# Minibinder swaps against a Cro/C1-type helix-turn-helix protein

The target was a Cro/C1-type helix-turn-helix domain protein from unclassified Caudoviricetes.

Target sequence: MKSNKMNIPVSINVCCAKHGKSKKEFAEFLGIKSQTLSNWLGGRTKPNIFQLEMMAAFFEMTIDEFIKIGA

Starting binder: SRREEVRRLLALLRRIPEDLVRRVREAIERKDRERARRMADILRRLARLAIAQIRARGADEAVEEYERAYSQVTRLVERFLASQ

Co-folded model of the target and the binder:
């Protein structure tokens, strides 16, 4: 059994689709540029904990719920 | 610079409440107690982390201002939940 516990790009993609939110709306809420989001989705950089909490807030869930979606 | 980082963070923290306040008002209007409760929990956690970010940047003088602005939203939700 693999021990990978989180995959933030998957959480973002699934939640945006599930909640009918565009990547543009998501990036605007977080106050980030499209390139920052692209870097996260491509695995080149990682969001910090405060940014993860903002993501969870955008989708009206806890950070644990958000992370589990991509796990 | 650190001062520019703090200014950007505070600008972000002011804008985020506008979107969340709209959603809170929607939940209250529809009498959706579960959504309102979840939003209150989310807002409390976000506030704790935001304050930590402000302090980590040496901007402790801004904490009270953020807490005051933020608590207005959470009090709205708490009054709704208490009204039964």
């Amino acid at each position: 059994m693999k021990s990978n516990k989180m995959n933030i790009p998957v959480s973002i993609n699934v939640c945006c689709a599930k909640h009918g939110k565009s990547k543009k709306e998501f990036a605007e809420f977080l106050g980030i540029k499209s390139q920052t989001l692209s870097n996260w989705l491509g695995g080149r950089t990682k969001p910090n904990i405060f940014q993860l909490e903002m993501m969870a807030a955008f989708f009206e869930m806890t950070i644990d719920e958000f992370i589990k979606i991509g796990a | 610079s650190r001062r520019e980082e703090v200014r950007r963070l505070l600008a972000l923290l002011r804008r985020i409440p506008e979107d969340l306040v709209r959603r809170v008002r929607e939940a209250i209007e529809r009498k959706d107690r579960e959504r309102a409760r979840r939003m209150a929990d989310i807002l409390r956690r976000l506030a704790r982390l935001a304050i930590a970010q402000i302090r980590a940047r040496g901007a402790d003088e801004a904490v009270e201002e953020y807490e005051r602005a933020y608590s207005q939203v959470t009090r709205l939700v708490e009054r709704f939940l208490a009204s039964q």

Every structure and binding outcome described here was computed rather than measured.

## Candidate 1

The binder swaps were Arg35 to Ile and Leu46 to Ala, both in helix 2. Arg35 had formed a salt bridge with target Glu60, and Leu46 had rested against target Glu53 and Met54. Given these swaps, the candidate was expected to fall far short of the starting binder in binding. No reliable pose emerged. Losing the charge pair or the nonpolar bulk could have been responsible.

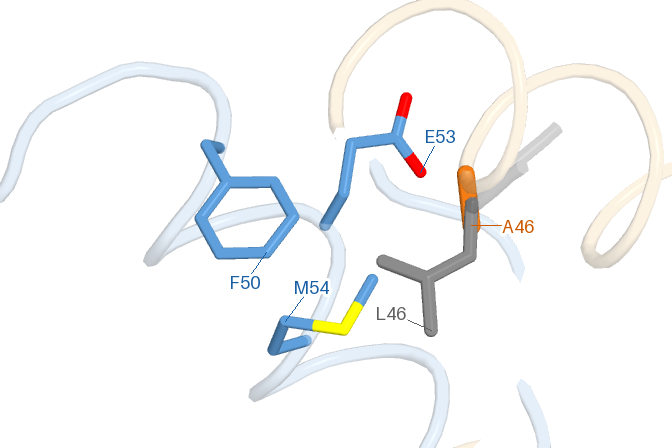
Binder Leu46 to Ala, with the old side chain gray, the new one orange, and target Phe50, Glu53 and Met54 blue. Throughout, dashed lines are the polar contacts of just the one model drawn; a bond that most other predictions lack is treated as absent in the text.

## Candidate 2

The binder took Arg23 to Tyr, Met39 to Arg, Arg45 to Phe and Leu46 to His. Arg23, in helix 1, had held target Phe58 and Glu60. Met39 had touched target Glu60, and Arg45 and Leu46 had shared target Glu53. With these swaps, the binder was predicted to bind much worse. Its placement was uncertain, perhaps because two salt-bridging arginines were gone and a polar ring had replaced leucine.

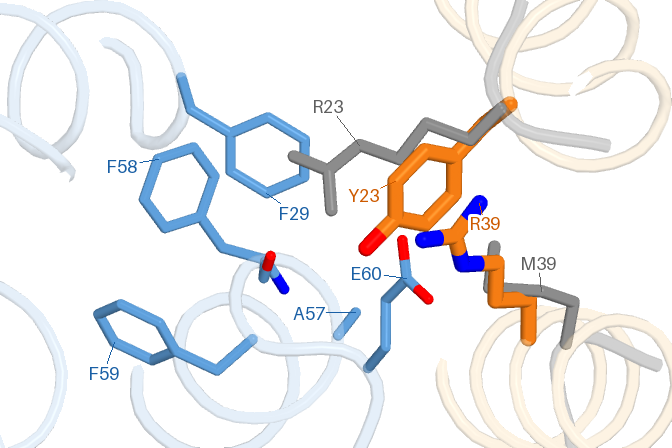
Binder Arg23 to Tyr and Met39 to Arg, overlaid on the earlier pose near target Phe29, Phe58 and Glu60.

## Candidate 3

Binder Ile54 to Leu in helix 2 and Thr74 to Asp in helix 3 replaced residues without lasting target contacts. Against the current lead, predicted binding was about a tie, and the starting design stayed. Neither new residue engaged the target, which probably explained the tolerance, although binder Leu46 lost touch with target Met54.

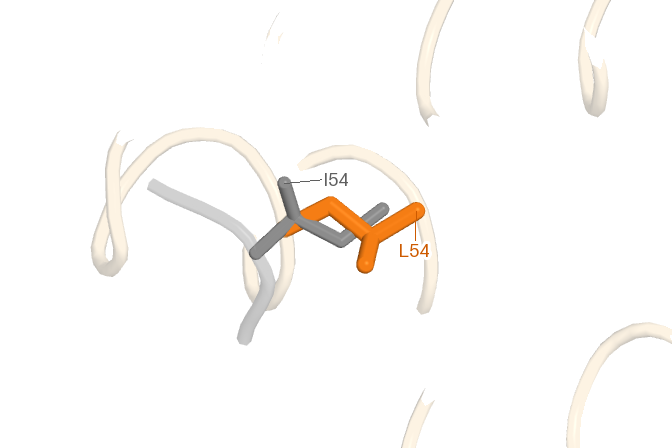
Binder Ile54 to Leu, with no target residue close enough to show.

## Candidate 4

The binder swaps were Arg15 to Leu and Arg35 to Asn. Arg15, in helix 1, had hydrogen-bonded to the backbone of target Glu28, and Arg35 had paired with target Glu60. The modelled interface was far less stable. Neither replacement held the target, and the binder shifted, taking its Ile16 and Asp19 off target Phe29. One or both long arginines may have helped set the orientation.

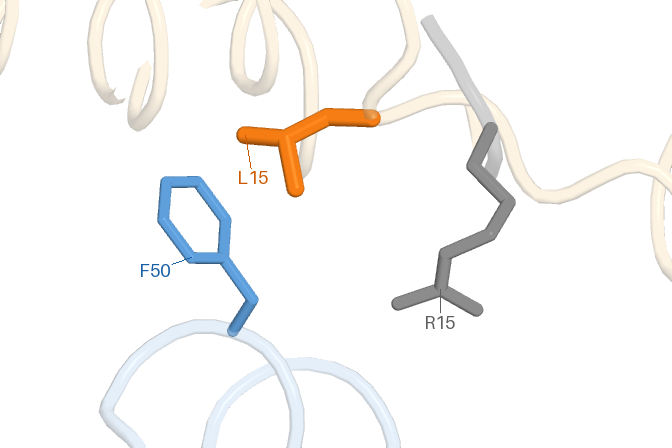
Binder Arg15 to Leu near target Phe50, with the old binder overlaid on the new pose.

## Candidate 5

The binder received Leu13 to Gln, Met39 to Gln, Leu46 to Ile and Ala50 to Arg. Leu13 and Ala50 had touched target Phe50, Met39 target Glu60, and Leu46 target Glu53 and Met54. The candidate was expected to trail the current lead badly in binding. In a shifted pose, binder Gln39 and Arg50 hydrogen-bonded to target Glu60 and the target Phe29 backbone, respectively, and binder Ile46 met target Phe29, Met54 and Ala57. Binder Gln13 and Ile16 came away, suggesting that the new bonds did not repay the lost nonpolar packing.

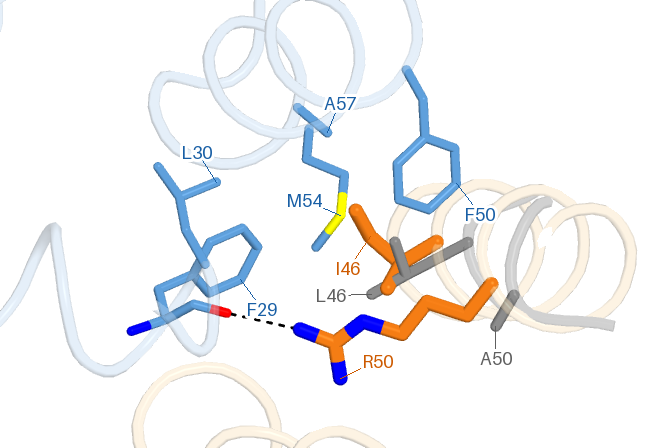
Binder Leu46 to Ile and Ala50 to Arg near target Phe29, Met54 and Ala57, with the old binder overlaid on the new pose.

## Candidate 6

Binder Arg15 to Tyr and Leu46 to Phe replaced the partner of target Glu28 and the leucine against target Glu53 and Met54. With these rings, the binder was predicted to bind worse. Binder Phe46 lay against target Phe50 and Met54, while binder Tyr15 found no steady partner. Hydrophobicity alone was apparently not enough at position 46, though either swap could have caused the decline.

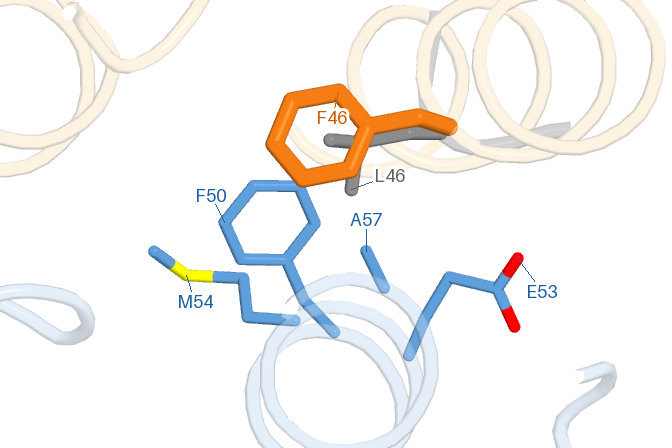
Binder Leu46 to Phe beside target Phe50, Glu53, Met54 and Ala57.

## Candidate 7

The binder swaps were Leu13 to Lys and Ile42 to Asn. Leu13 had touched target Phe50, and Ile42, in helix 2, had covered target Ala57, Glu60 and Met61. In predicted binding, the advantage went to the candidate, which became the current lead.

Binder Asn42 stayed against target Ala57 and hydrogen-bonded to the backbone of target Met61. A short amide plausibly suited this loop because it could satisfy a backbone group that isoleucine could only cover. Binder Lys13 still touched target Phe50, and the two effects were not separated. Binder Arg15 lost its hydrogen bond, suggesting that it was dispensable.

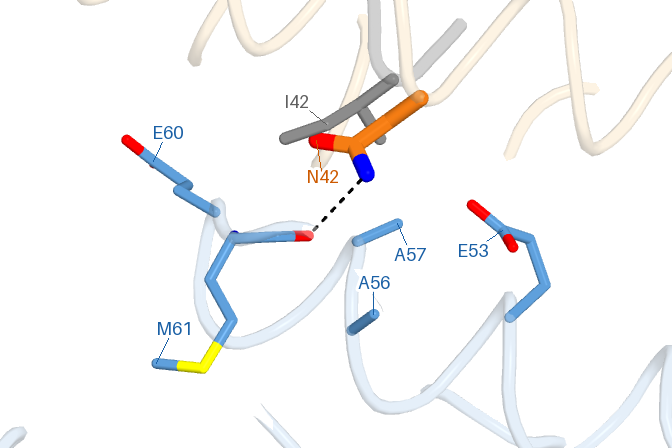
Binder Ile42 to Asn beside target Ala57, Glu60 and Met61.

## Candidate 8

The binder took Pro17 to Trp and Leu46 to Arg. In the current lead, Pro17 touched target Phe29, and Leu46 touched target Phe50, Glu53 and Met54. The resulting interface was predicted to be much less stable, with no dependable pose. A charge on a largely nonpolar patch was a likely cost, and tryptophan may have added crowding.

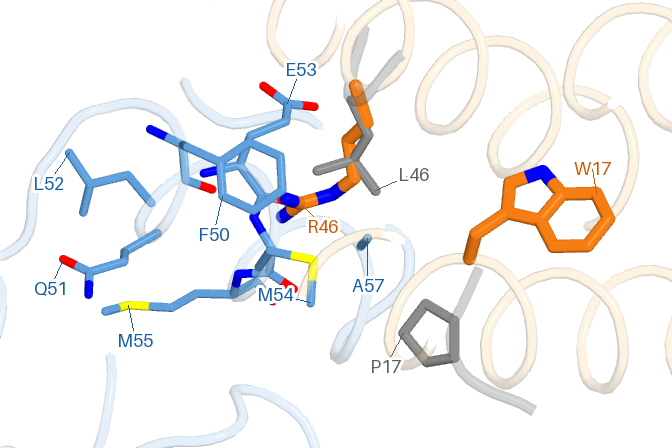
Binder Leu46 to Arg and Pro17 to Trp, overlaid on the earlier pose with target Phe50, Glu53 and Met54.

## Candidate 9

Binder Arg45 to Lys and Leu46 to Tyr changed neighbours that had both rested on target Glu53. Given this pair, binding was expected to fall far below that of the current lead. The binder could not be placed reliably. Lysine kept the positive charge, so the bulky, polar-tipped tyrosine seemed the likelier cause.

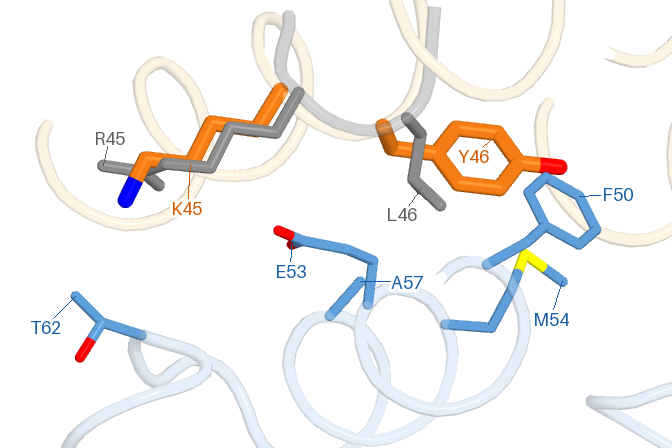
Binder Leu46 to Tyr and Arg45 to Lys near target Phe50, Glu53 and Met54.

## Candidate 10

The binder swaps were Arg23 to His and Asn42 to Trp. The old residues had hydrogen-bonded to the target backbone at Phe58 and Met61, respectively. So changed, the binder was predicted to bind far worse. It docked differently, with His23 on target Ile49 and Phe50, and Trp42 on target Phe50, Gln51 and Met54. Losing both backbone bonds may have released it from its former position.

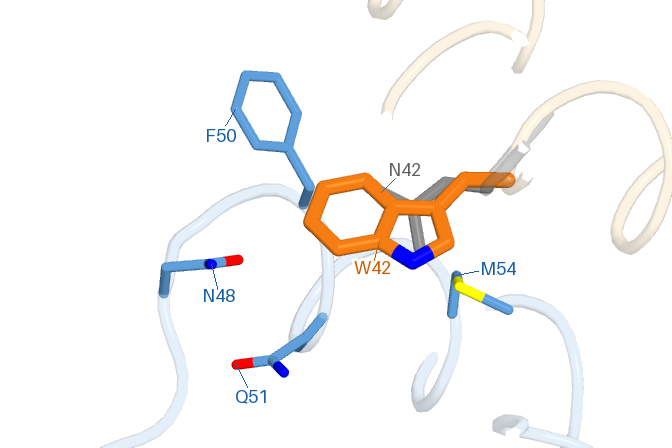
Binder Asn42 to Trp near target Phe50, Gln51 and Met54, with the old binder overlaid on the new pose.

## Candidate 11

The binder received Lys13 to Thr, Leu20 to Gln, Asn42 to Leu and Leu46 to Met. Lys13 and Leu46 had touched target Phe50, Leu20 target Phe29, and Asn42 target Ala57 and Met61. The predicted binding advantage lay heavily with the current lead. No trustworthy pose appeared. Leucine could not supply asparagine's hydrogen bond, and flexible methionine may have packed less snugly.

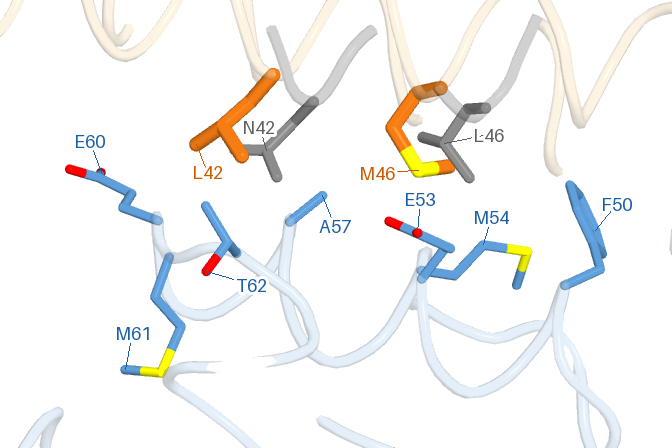
Binder Asn42 to Leu and Leu46 to Met near target Phe50, Met54, Ala57 and Met61.

## Candidate 12

Binder Met39 to Val and Leu43 to Ala shortened two helix 2 side chains. Met39 had only grazed target Glu60, and Leu43 had no lasting target contact. The modelled interface was more stable, and this became the current lead.

Binder Val39 settled against target Glu60, while Ala43 stayed off the target. Binder Ile16 regained target Phe29 and Met54, and binder Gln53 regained target Phe50, although binder Pro17 and Leu20 left target Phe29. Less bulk at one or both positions may have let the helices seat better.

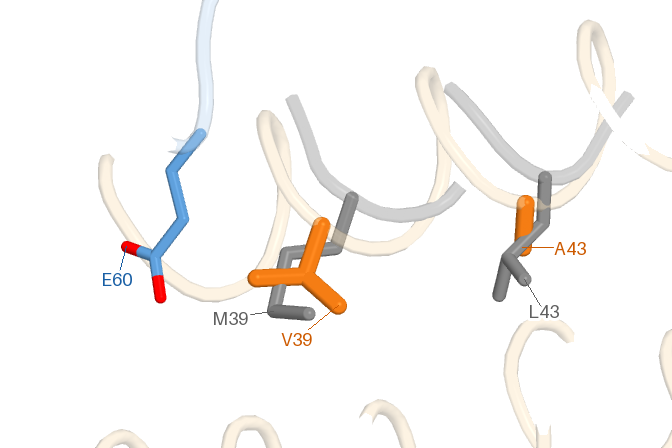
Binder Met39 to Val and Leu43 to Ala with target Glu60.

## Candidate 13

The binder swaps were Arg35 to Ser and Asn42 to Gln. The old residues had held target Glu60 and the target Met61 backbone, respectively. Given these swaps, the candidate was expected to bind far less well than the current lead. Its pose was unresolved. Serine could not form the salt bridge, and glutamine's extra carbon may have misplaced the amide.

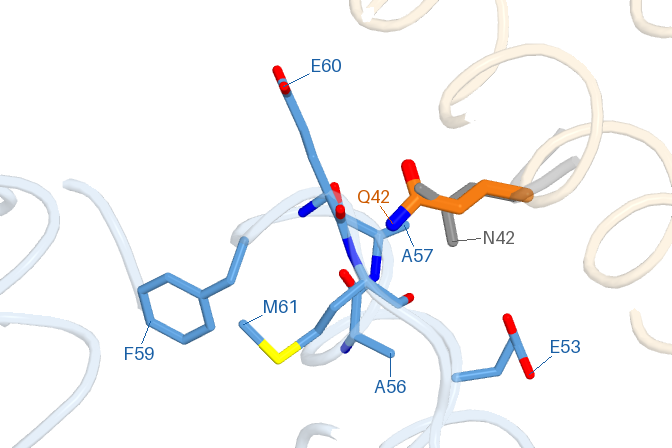
Binder Asn42 to Gln, overlaid on the earlier pose near target Ala57, Glu60 and Met61.

## Candidate 14

The binder took Leu12 to His in helix 1 and Gln72 to Glu in helix 3. Leu12 had touched target Met54, while Gln72 had no steady target partner. With both swaps, the binder was predicted to bind about the same, and neither was kept. Binder His12 met target Phe29, Leu30 and Gly31 and hydrogen-bonded to the backbone of the first, possibly an even trade for the lost packing.

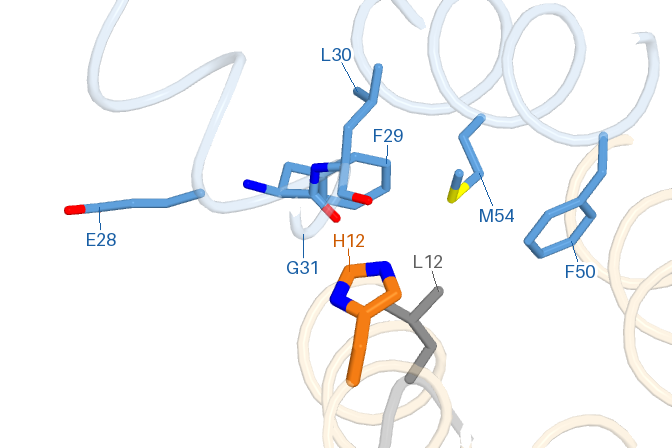
Binder Leu12 to His near target Phe29, Leu30, Gly31 and Met54.

## Candidate 15

Binder Arg14 to Lys in helix 1 and Glu78 to Asp in helix 3 changed residues outside the interface. Predicted binding was roughly a draw, so the current lead stayed. Both swaps preserved charge and added no target contact, which probably explained the result.

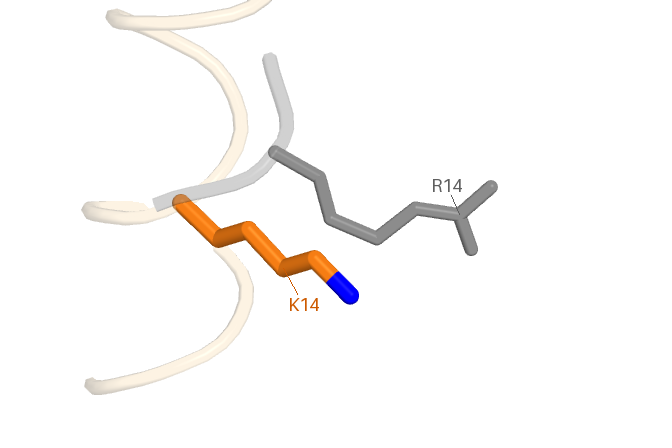
Binder Arg14 to Lys, with no target residue near enough to draw.

## Candidate 16

The binder swaps were Leu9 to Ile, Arg23 to Ile, Asn42 to Tyr and Leu49 to Tyr. Leu9 had no steady target contact, Arg23 and Asn42 had held the target between Ala57 and Met61, and Leu49 had covered target Phe50 and Glu53. The computed interface was far less stable, and no clear pose was found. Removing two polar anchors while adding large rings was a plausible cause.

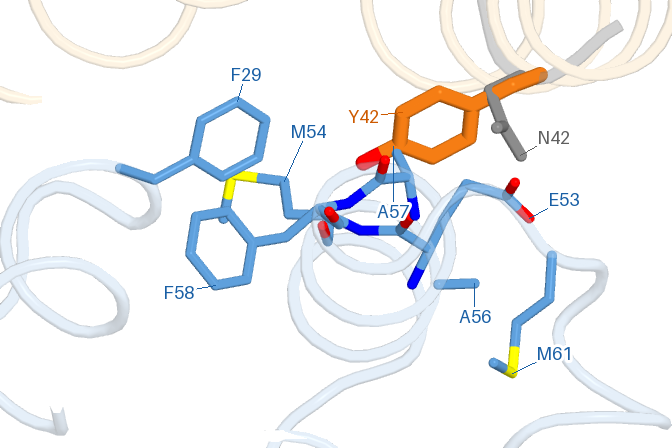
Binder Asn42 to Tyr, overlaid on the earlier pose near target Ala57, Phe58 and Met61.

## Candidate 17

The binder received Val6 to Ile and Lys13 to Leu in helix 1, with Asp41 to His and Ile51 to Val in helix 2. None of these positions steadily touched the target in the current lead. Given these swaps, the candidate was expected to surpass that lead in binding, and all four were carried forward.

The restored Leu13 lay against target Phe50, and binder His41 reached target Thr62. Binder Ile6 and Val51 stayed off the target. Leucine plausibly suited the aromatic ring, and removing aspartate may have eased repulsion near target Glu60, but no swap was tested alone.

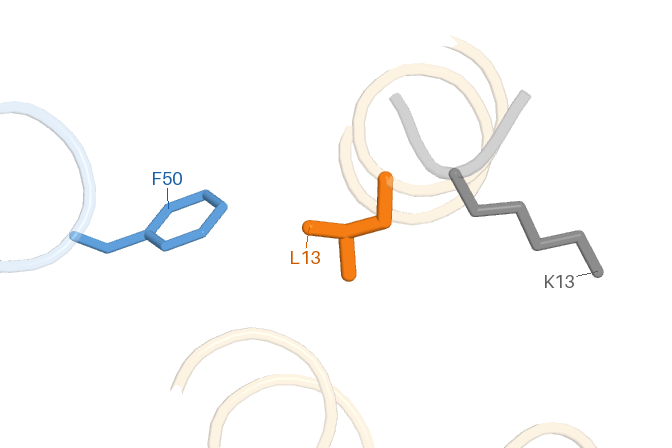
Binder Lys13 to Leu beside target Phe50.

## Candidate 18

The binder took Arg15 to Ala, Arg45 to Asp, Leu46 to Ile and Leu49 to Phe. Arg15 had only brushed the target, Arg45 had formed a salt bridge with target Glu53, and both leucines had covered target Phe50 and Glu53. With these swaps, the binder was predicted to bind much worse. No reliable placement resulted. Aspartate may have repelled target Glu53, and the reshaped nonpolar side chains may have fitted poorly.

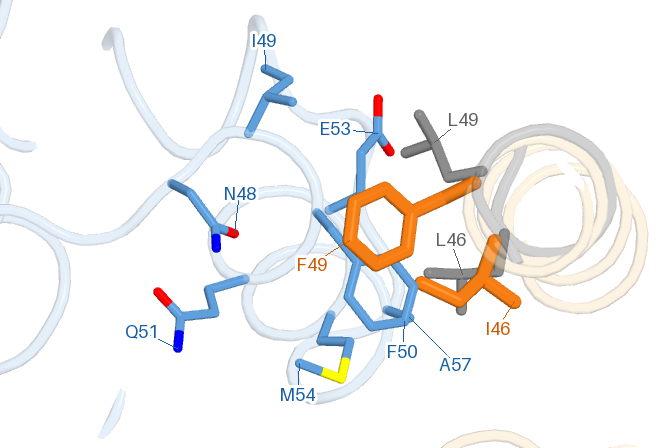
Binder Leu46 to Ile and Leu49 to Phe, overlaid on the earlier pose near target Phe50, Glu53 and Met54.

## Final design

Candidate 17 was best overall, with a confidently modelled interface and far better predicted binding than the start. It carried Val6 to Ile, Met39 to Val, Asp41 to His, Ile42 to Asn, Leu43 to Ala and Ile51 to Val.

Final binder: SRREEIRRLLALLRRIPEDLVRRVREAIERKDRERARRVAHNARRLARLAVAQIRARGADEAVEEYERAYSQVTRLVERFLASQ

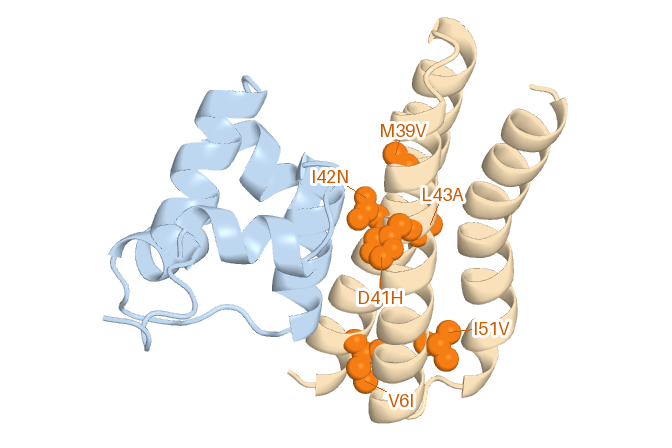
The final complex, with the target pale blue, the binder pale orange, and side chains differing from the start as orange spheres.

## What the target wanted

The predictions favored aliphatic side chains over target Phe50 and Met54, supplied by binder Leu12, Leu13, Ile16, Leu46 and Leu49, though positions 12 and 13 tolerated some polar residues. Around this patch they favored positive charge, with binder Arg23 and Arg35 pairing with target Glu60, and binder Arg45 with target Glu53. Binder Arg23, Arg38 and the short amide of Asn42 hydrogen-bonded to the target backbone. Smaller residues at binder positions 39 and 43 were favored as a pair.

The predictions disfavored replacing binder Leu46, even with another hydrophobe, removing Arg23 or Arg35, and exchanging Asn42 for a longer or nonpolar side chain. Every such candidate had weaker predicted binding, although each carried several swaps, so the role of any single position remained an inference.